Q: How does an antibody grip a site made mostly of loops, rich in carboxylates and exposed backbone, with only scattered hydrophobic side chains? The target is a bacterial stress protein: MVEPEVTSEEMKKEEKELLRHMVIFKFKDDASEEAVARLNDSFNDLPNHIPVIKDFEWGLNDSPESFDQDFTHCYMITFHSEKDRDSVYTPHPKHQEFVASLQPHLGKVFVVDYWAK

The starting antibody Fv is: VH: QVQLVQSGAEVKKPGASVKVSCKAFGYGITYSTMHWVRQAPGQGLEWVGWIKVYMDKTNYAQKFQGRVTMTRDTSISTAYMELSRLRSDDTAVYYCARNSEDNPAKMIWGQGTMVTVSS VL: DIQMTQSPSSVSASVGDRVTIACRASESILDFLNWYQQRPGKAPQLLIYAADNLESGVPSRFSGSGSGTDFTLTINSLQPEDFATYYCQQFKTKKLTFGGGTKLEIK

A: It has to replace the water around those polar groups with well-placed partners. Every structure and binding outcome here is a computer prediction, and none is measured. H: and L: mark the binder's heavy and light chains, target residues have no prefix, and numbering is sequential along each chain.

Q: Call the best design so far the baseline. The first candidate is L:K92S. L:Lys92 hydrogen-bonds to Ser66 through its backbone and rests against Phe67. Would the variant be preferred over the baseline?

A: No, the baseline is predicted to bind better. The variant has no reliable placement on the target. Serine could make the same backbone bonds, so the lysine's length or charge probably matters.

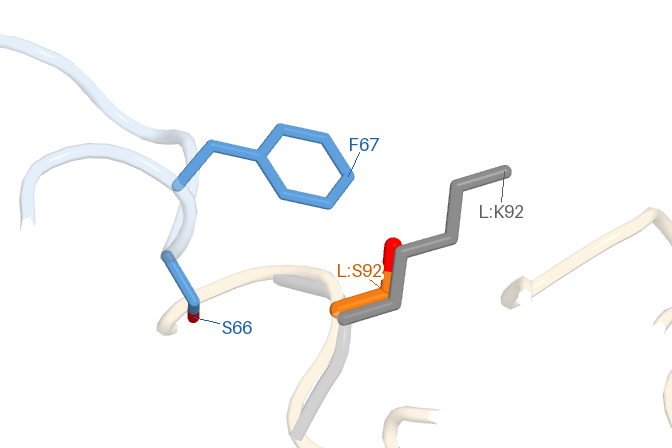
L:K92S beside Ser66 and Phe67, with the old side chain gray, the new one orange and target residues blue. These views use one predicted model apiece and draw its polar contacts as dashes; the text counts only contacts that most of the models share.

Q: H:Asn99 lies against Asp70. Does H:N99K lose affinity?

A: Yes, predicted affinity is lost, and the binding geometry becomes uncertain. Lysine looks a natural partner for aspartate, but it may be too long for this spot.

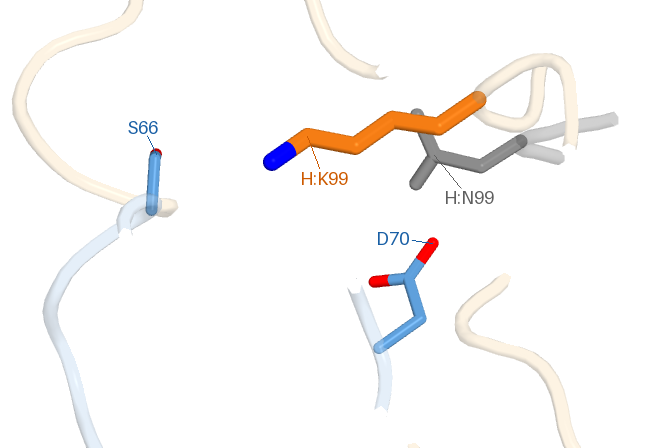
H:N99K with Ser66 and Asp70.

Q: H:Glu101 touches Asp29 and hydrogen-bonds to its backbone despite their like charges. If H:E101D is made together with L:K92L, at the contact with Ser66 and Phe67, is the binder stronger or weaker?

A: Weaker, as modelled, with no trustworthy contacts to inspect. A shorter acid might miss the backbone bond, but neither swap can be blamed separately.

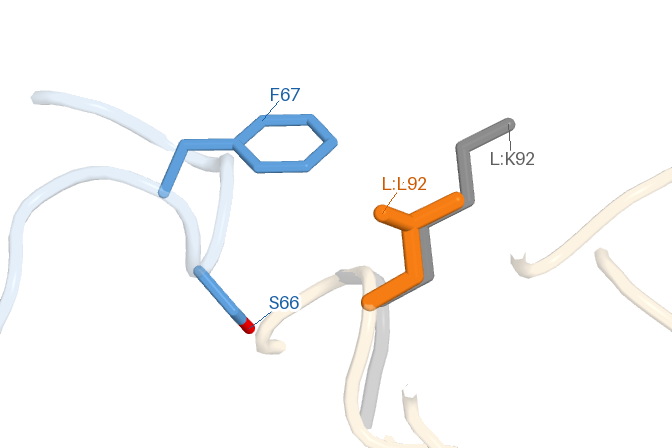
L:K92L near Ser66 and Phe67, with the variant laid onto the earlier design's pose.

Q: Is H:E101I, which removes that negative charge beside Asp29, likely to be harmful?

A: Yes, it is predicted to harm binding. No convincing complex emerges. Isoleucine's side chain cannot hydrogen-bond, so perhaps the polar contact is worth more than the repulsion costs.

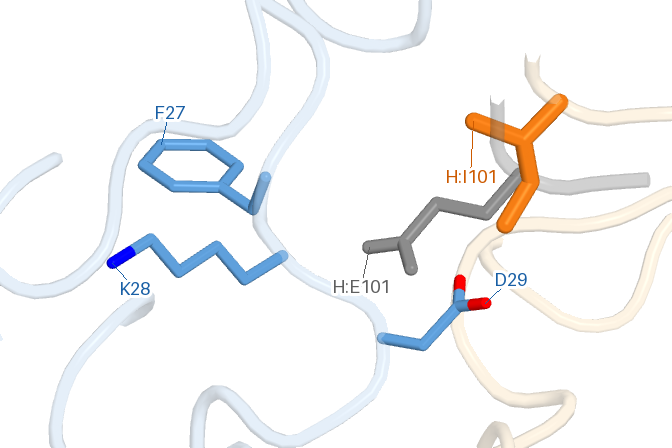
H:E101I with Phe27, Lys28 and Asp29.

Q: L:Phe32 sits against Phe67. In which direction does L:F32W push binding?

A: Downward, in the prediction. The tryptophan's contacts are unresolved, though its larger ring may crowd a space that suits phenylalanine.

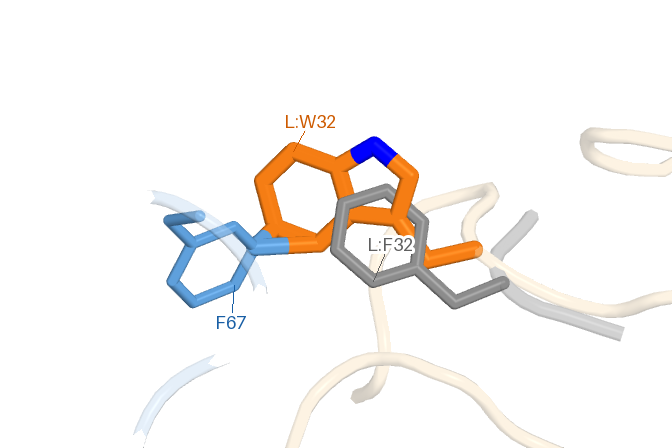
L:F32W beside Phe67.

Q: H:Tyr27 leans on Asp29, while H:Arg98 forms a salt bridge with it and lies near the like-charged Lys26. Do H:Y27F and H:R98Y together improve affinity?

A: No, computed affinity drops, and the docking is doubtful. Giving up the salt bridge is a plausible cost, but the missing hydroxyl at H:27 could also count.

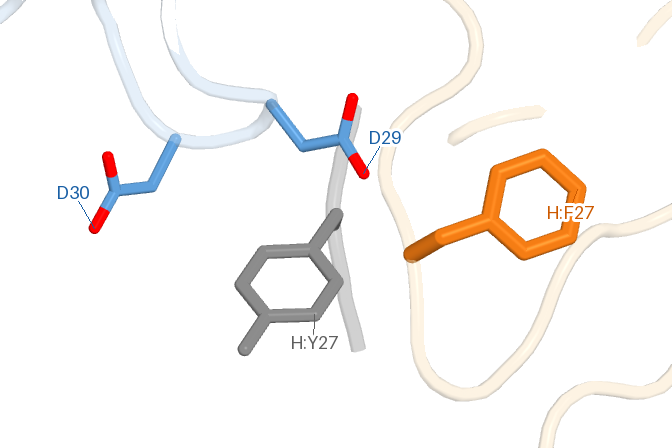
H:Y27F with Asp29 and Asp30.

Q: H:Tyr31 touches Phe27, Ala31 and Val36, hydrogen-bonds to the backbones of Ala31 and Ser32, and bonds to Lys26 through its own backbone. Would H:Y31E be preferred over the baseline?

A: Yes, it is predicted to bind better and becomes the baseline. H:Glu31 keeps the Lys26 bond, touches Phe27 and Thr72, and hydrogen-bonds to Thr72 and the Phe27 backbone. Elsewhere, H:Thr30 bonds to the Ala31 backbone and H:Arg72 pairs with Glu33, while H:Asn99 loses its packing against Asp70 and L:Lys94 its bond to the Glu65 backbone. Local hydrogen-bond donors apparently welcome a carboxylate even on an acidic surface.

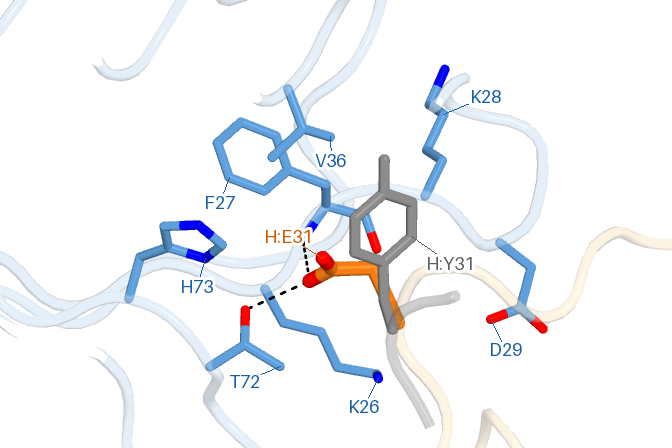
H:Y31E among Lys26, Phe27, Val36 and Thr72.

Q: H:Pro104 now rests on Gln69. Does H:P104G lose affinity?

A: Yes, modelled affinity falls. Glycine only grazes Asp70, H:Glu101 loses its bond to the Asp29 backbone, and L:Phe32 leaves Ser66. Proline's rigidity probably helps hold the loop and its neighbors in place.

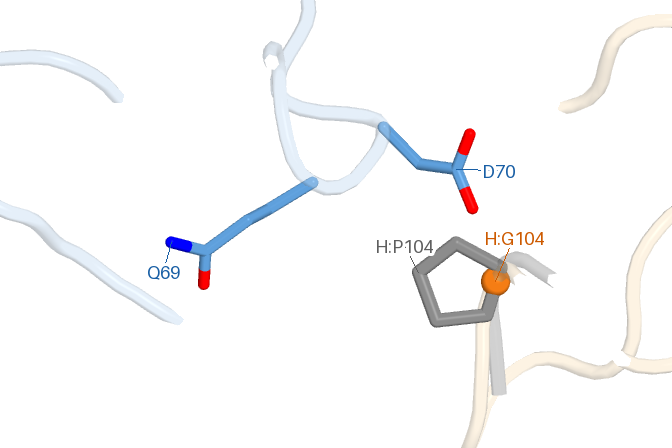
H:P104G with Gln69 and Asp70.

Q: H:E31F replaces the glutamate bonded to Thr72 and the Phe27 backbone. Stronger or weaker?

A: Weaker, by prediction, with no settled arrangement on the target. A phenyl ring cannot accept those hydrogen bonds, which likely explains the decline.

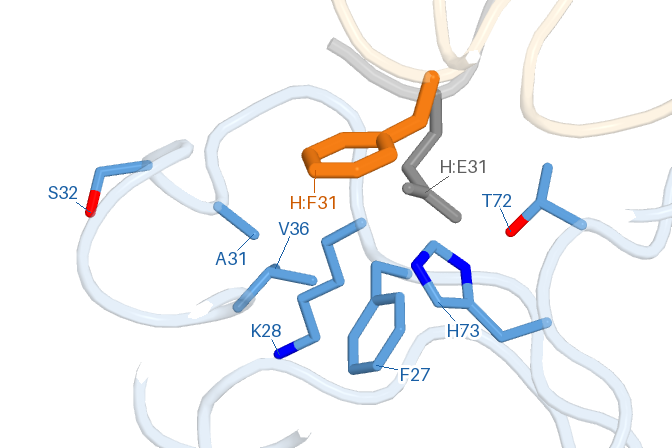
H:E31F among Phe27, Ala31, Val36 and Thr72.

Q: In this baseline L:Lys92 holds Ser66 through its backbone. Is L:K92L alone likely to be harmful?

A: Yes, the expected harm is large. Leucine's contacts cannot be assigned. Since serine also fares poorly, a long, positive side chain seems to suit this acidic loop.

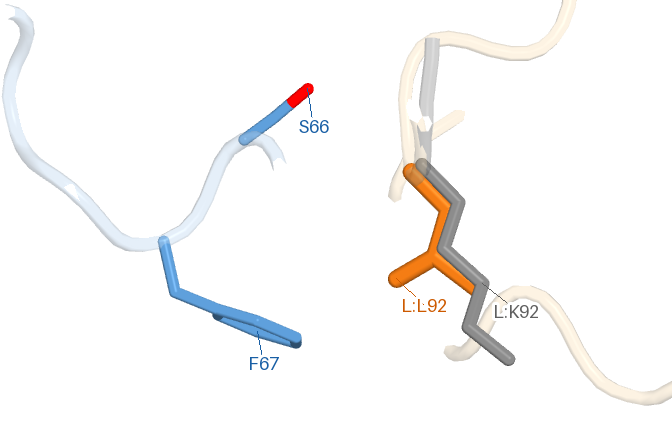
L:K92L beside Ser66 and Phe67.

Q: Back at H:Glu31, with its bonds to Lys26, Phe27 and Thr72, which way does H:E31R push binding?

A: Sharply downward, as computed, leaving no dependable structure. Arginine is longer and donates hydrogen bonds where glutamate accepts them, and nearby Lys26 may repel it.

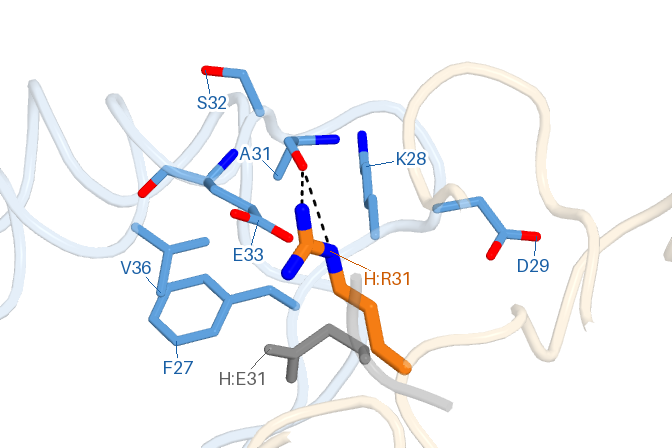
H:E31R among Phe27, Lys28, Asp29 and Glu33.

Q: H:Thr33 has no steady target contact, and L:Leu30 touches Phe67. Does combining H:T33I with L:L30F improve affinity?

A: Yes, predicted affinity improves greatly, and both swaps enter the baseline. H:Ile33 just brushes Asp70, and L:Phe30 lies against Phe67. H:Tyr54 gains packing with Asn61, H:Pro104 with Asp70, and L:Lys92 forms a salt bridge with Glu65, though H:Thr30 loses its Ala31 bond. Aromatic pairing may help, or isoleucine may settle the neighboring loops, but the credit cannot be divided.

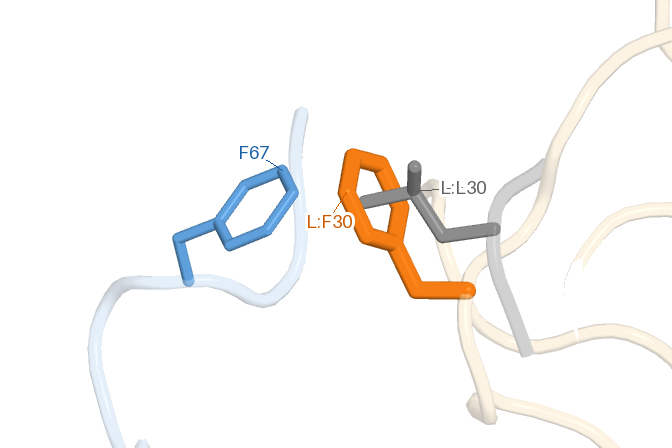
L:L30F beside Phe67.

Q: H:Tyr27 still leans on Asp29. Would an H:Y27K candidate be preferred?

A: Yes, it is expected to bind better, and the swap is kept. Lysine still touches Asp29. The H:Gly28 backbone trades its bond with Asp29 for one with Asp30, H:Thr30 regains Ala31, and H:Glu31 loses its Lys26 bond. Positive charge near these aspartates plausibly helps, although the lysine shows no salt bridge.

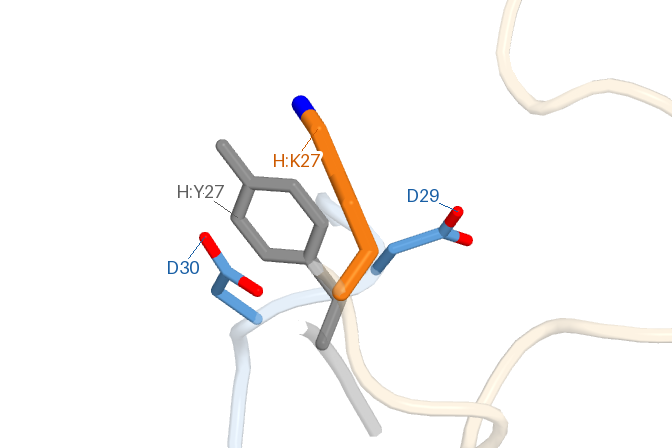
H:Y27K with Asp29 and Asp30.

Q: H:Asn99 now hydrogen-bonds to Asp70. Does H:N99S lose affinity?

A: Yes, a loss is predicted. Serine scarcely reaches Asp70, and the bridge from L:Lys92 to Glu65 disappears, although H:Glu31 recovers its Lys26 bond. Serine may be too small or mobile to hold the aspartate.

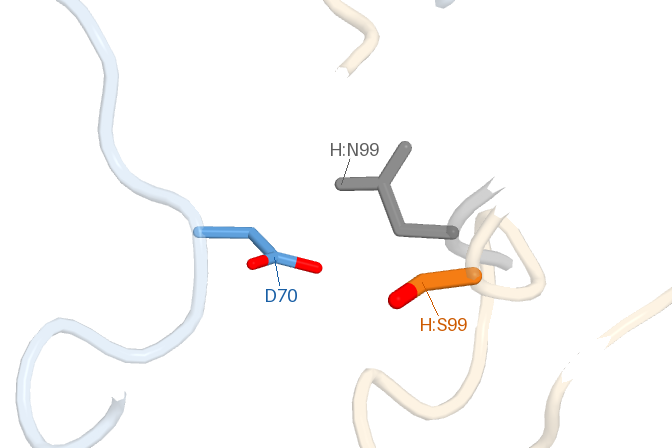
H:N99S beside Asp70.

Q: With H:N99T at that same Asp70 hydrogen bond, is the binder stronger or weaker?

A: Neither; modelled binding is comparable, and the baseline keeps asparagine. Threonine preserves the Asp70 bond, and H:Glu31 again recovers Lys26. Threonine's methyl group may orient the hydroxyl in a way serine cannot.

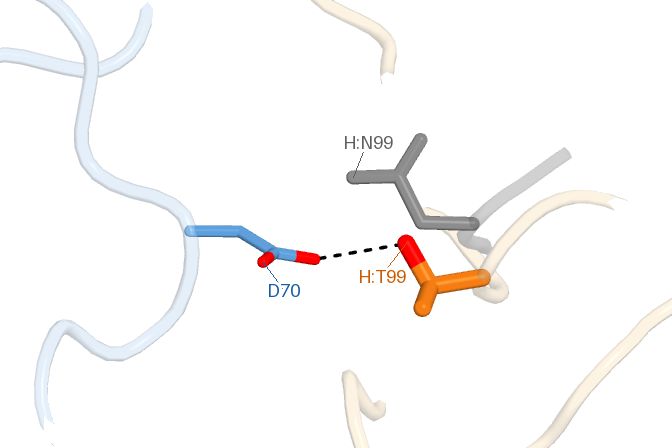
H:N99T beside Asp70.

Q: H:N99Y and H:E101K together replace the partners of Asp70 and the Asp29 backbone. Is that likely to be harmful?

A: Yes, predicted binding is far worse, and no credible pose is found. Tyrosine may be too bulky, and lysine may not reproduce glutamate's contact, but their effects are entangled.

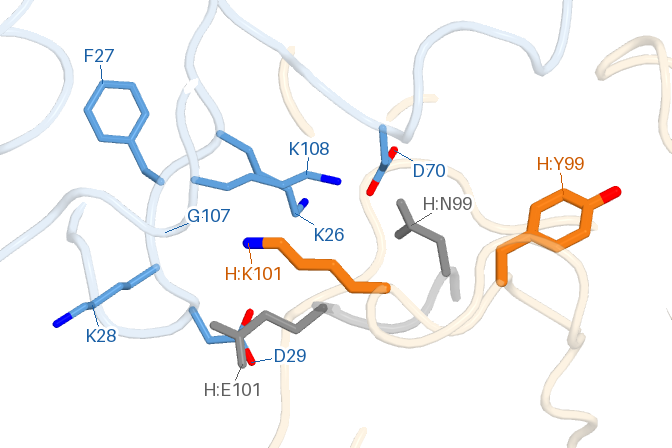
H:E101K and H:N99Y near Lys26, Asp29, Asp70 and Lys108.

Q: Which design comes out best overall?

A: The one carrying H:Y27K, H:Y31E, H:T33I and L:L30F. It has a confidently modelled interface and is predicted to bind far better than the start: VH: QVQLVQSGAEVKKPGASVKVSCKAFGKGITESIMHWVRQAPGQGLEWVGWIKVYMDKTNYAQKFQGRVTMTRDTSISTAYMELSRLRSDDTAVYYCARNSEDNPAKMIWGQGTMVTVSS VL: DIQMTQSPSSVSASVGDRVTIACRASESIFDFLNWYQQRPGKAPQLLIYAADNLESGVPSRFSGSGSGTDFTLTINSLQPEDFATYYCQQFKTKKLTFGGGTKLEIK

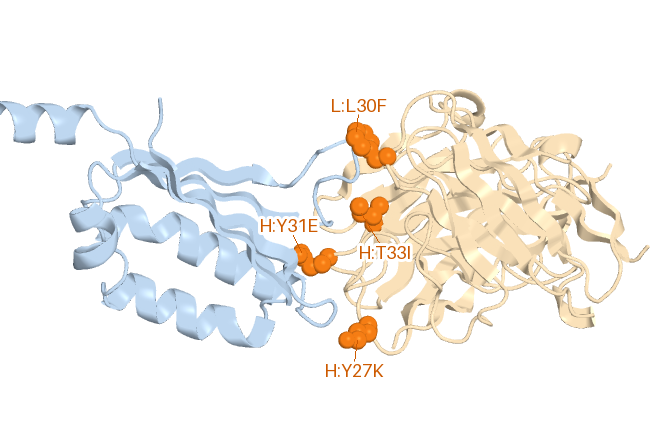
The whole final complex, with the target pale blue, the binder pale orange and side chains that differ from the start as orange spheres.

Q: What does this target want from a binder?

A: The predictions favor positive side chains facing its acids: H:Lys27 and H:Arg98 at Asp29, H:Arg72 at Glu33, H:Lys57 at Asp62, L:Lys92 at Glu65, and L:Lys94 at Asp68 and Asp70. H:Lys52, H:Tyr54 and H:Met55 cover Leu60 through Ser63. Several of these positions are never varied, so their support comes from modelled contacts alone.

Local hydrogen bonding can outweigh overall charge. Glutamate is favored at H:31, for Thr72 and the Phe27 backbone, and at H:101 beside Asp29, with asparagine or threonine at H:99 for Asp70. The preferred design also has proline at H:104 and phenylalanines at L:30 and L:32 against Phe67, with L:Phe30 supported only alongside H:Ile33.

The predictions argue against serine or leucine at L:92, tryptophan at L:32, phenylalanine or arginine at H:31, lysine or serine at H:99, isoleucine at H:101 and glycine at H:104. Even on this acidic surface, they favor added positive charge only where it spares a well-placed side-chain hydrogen bond.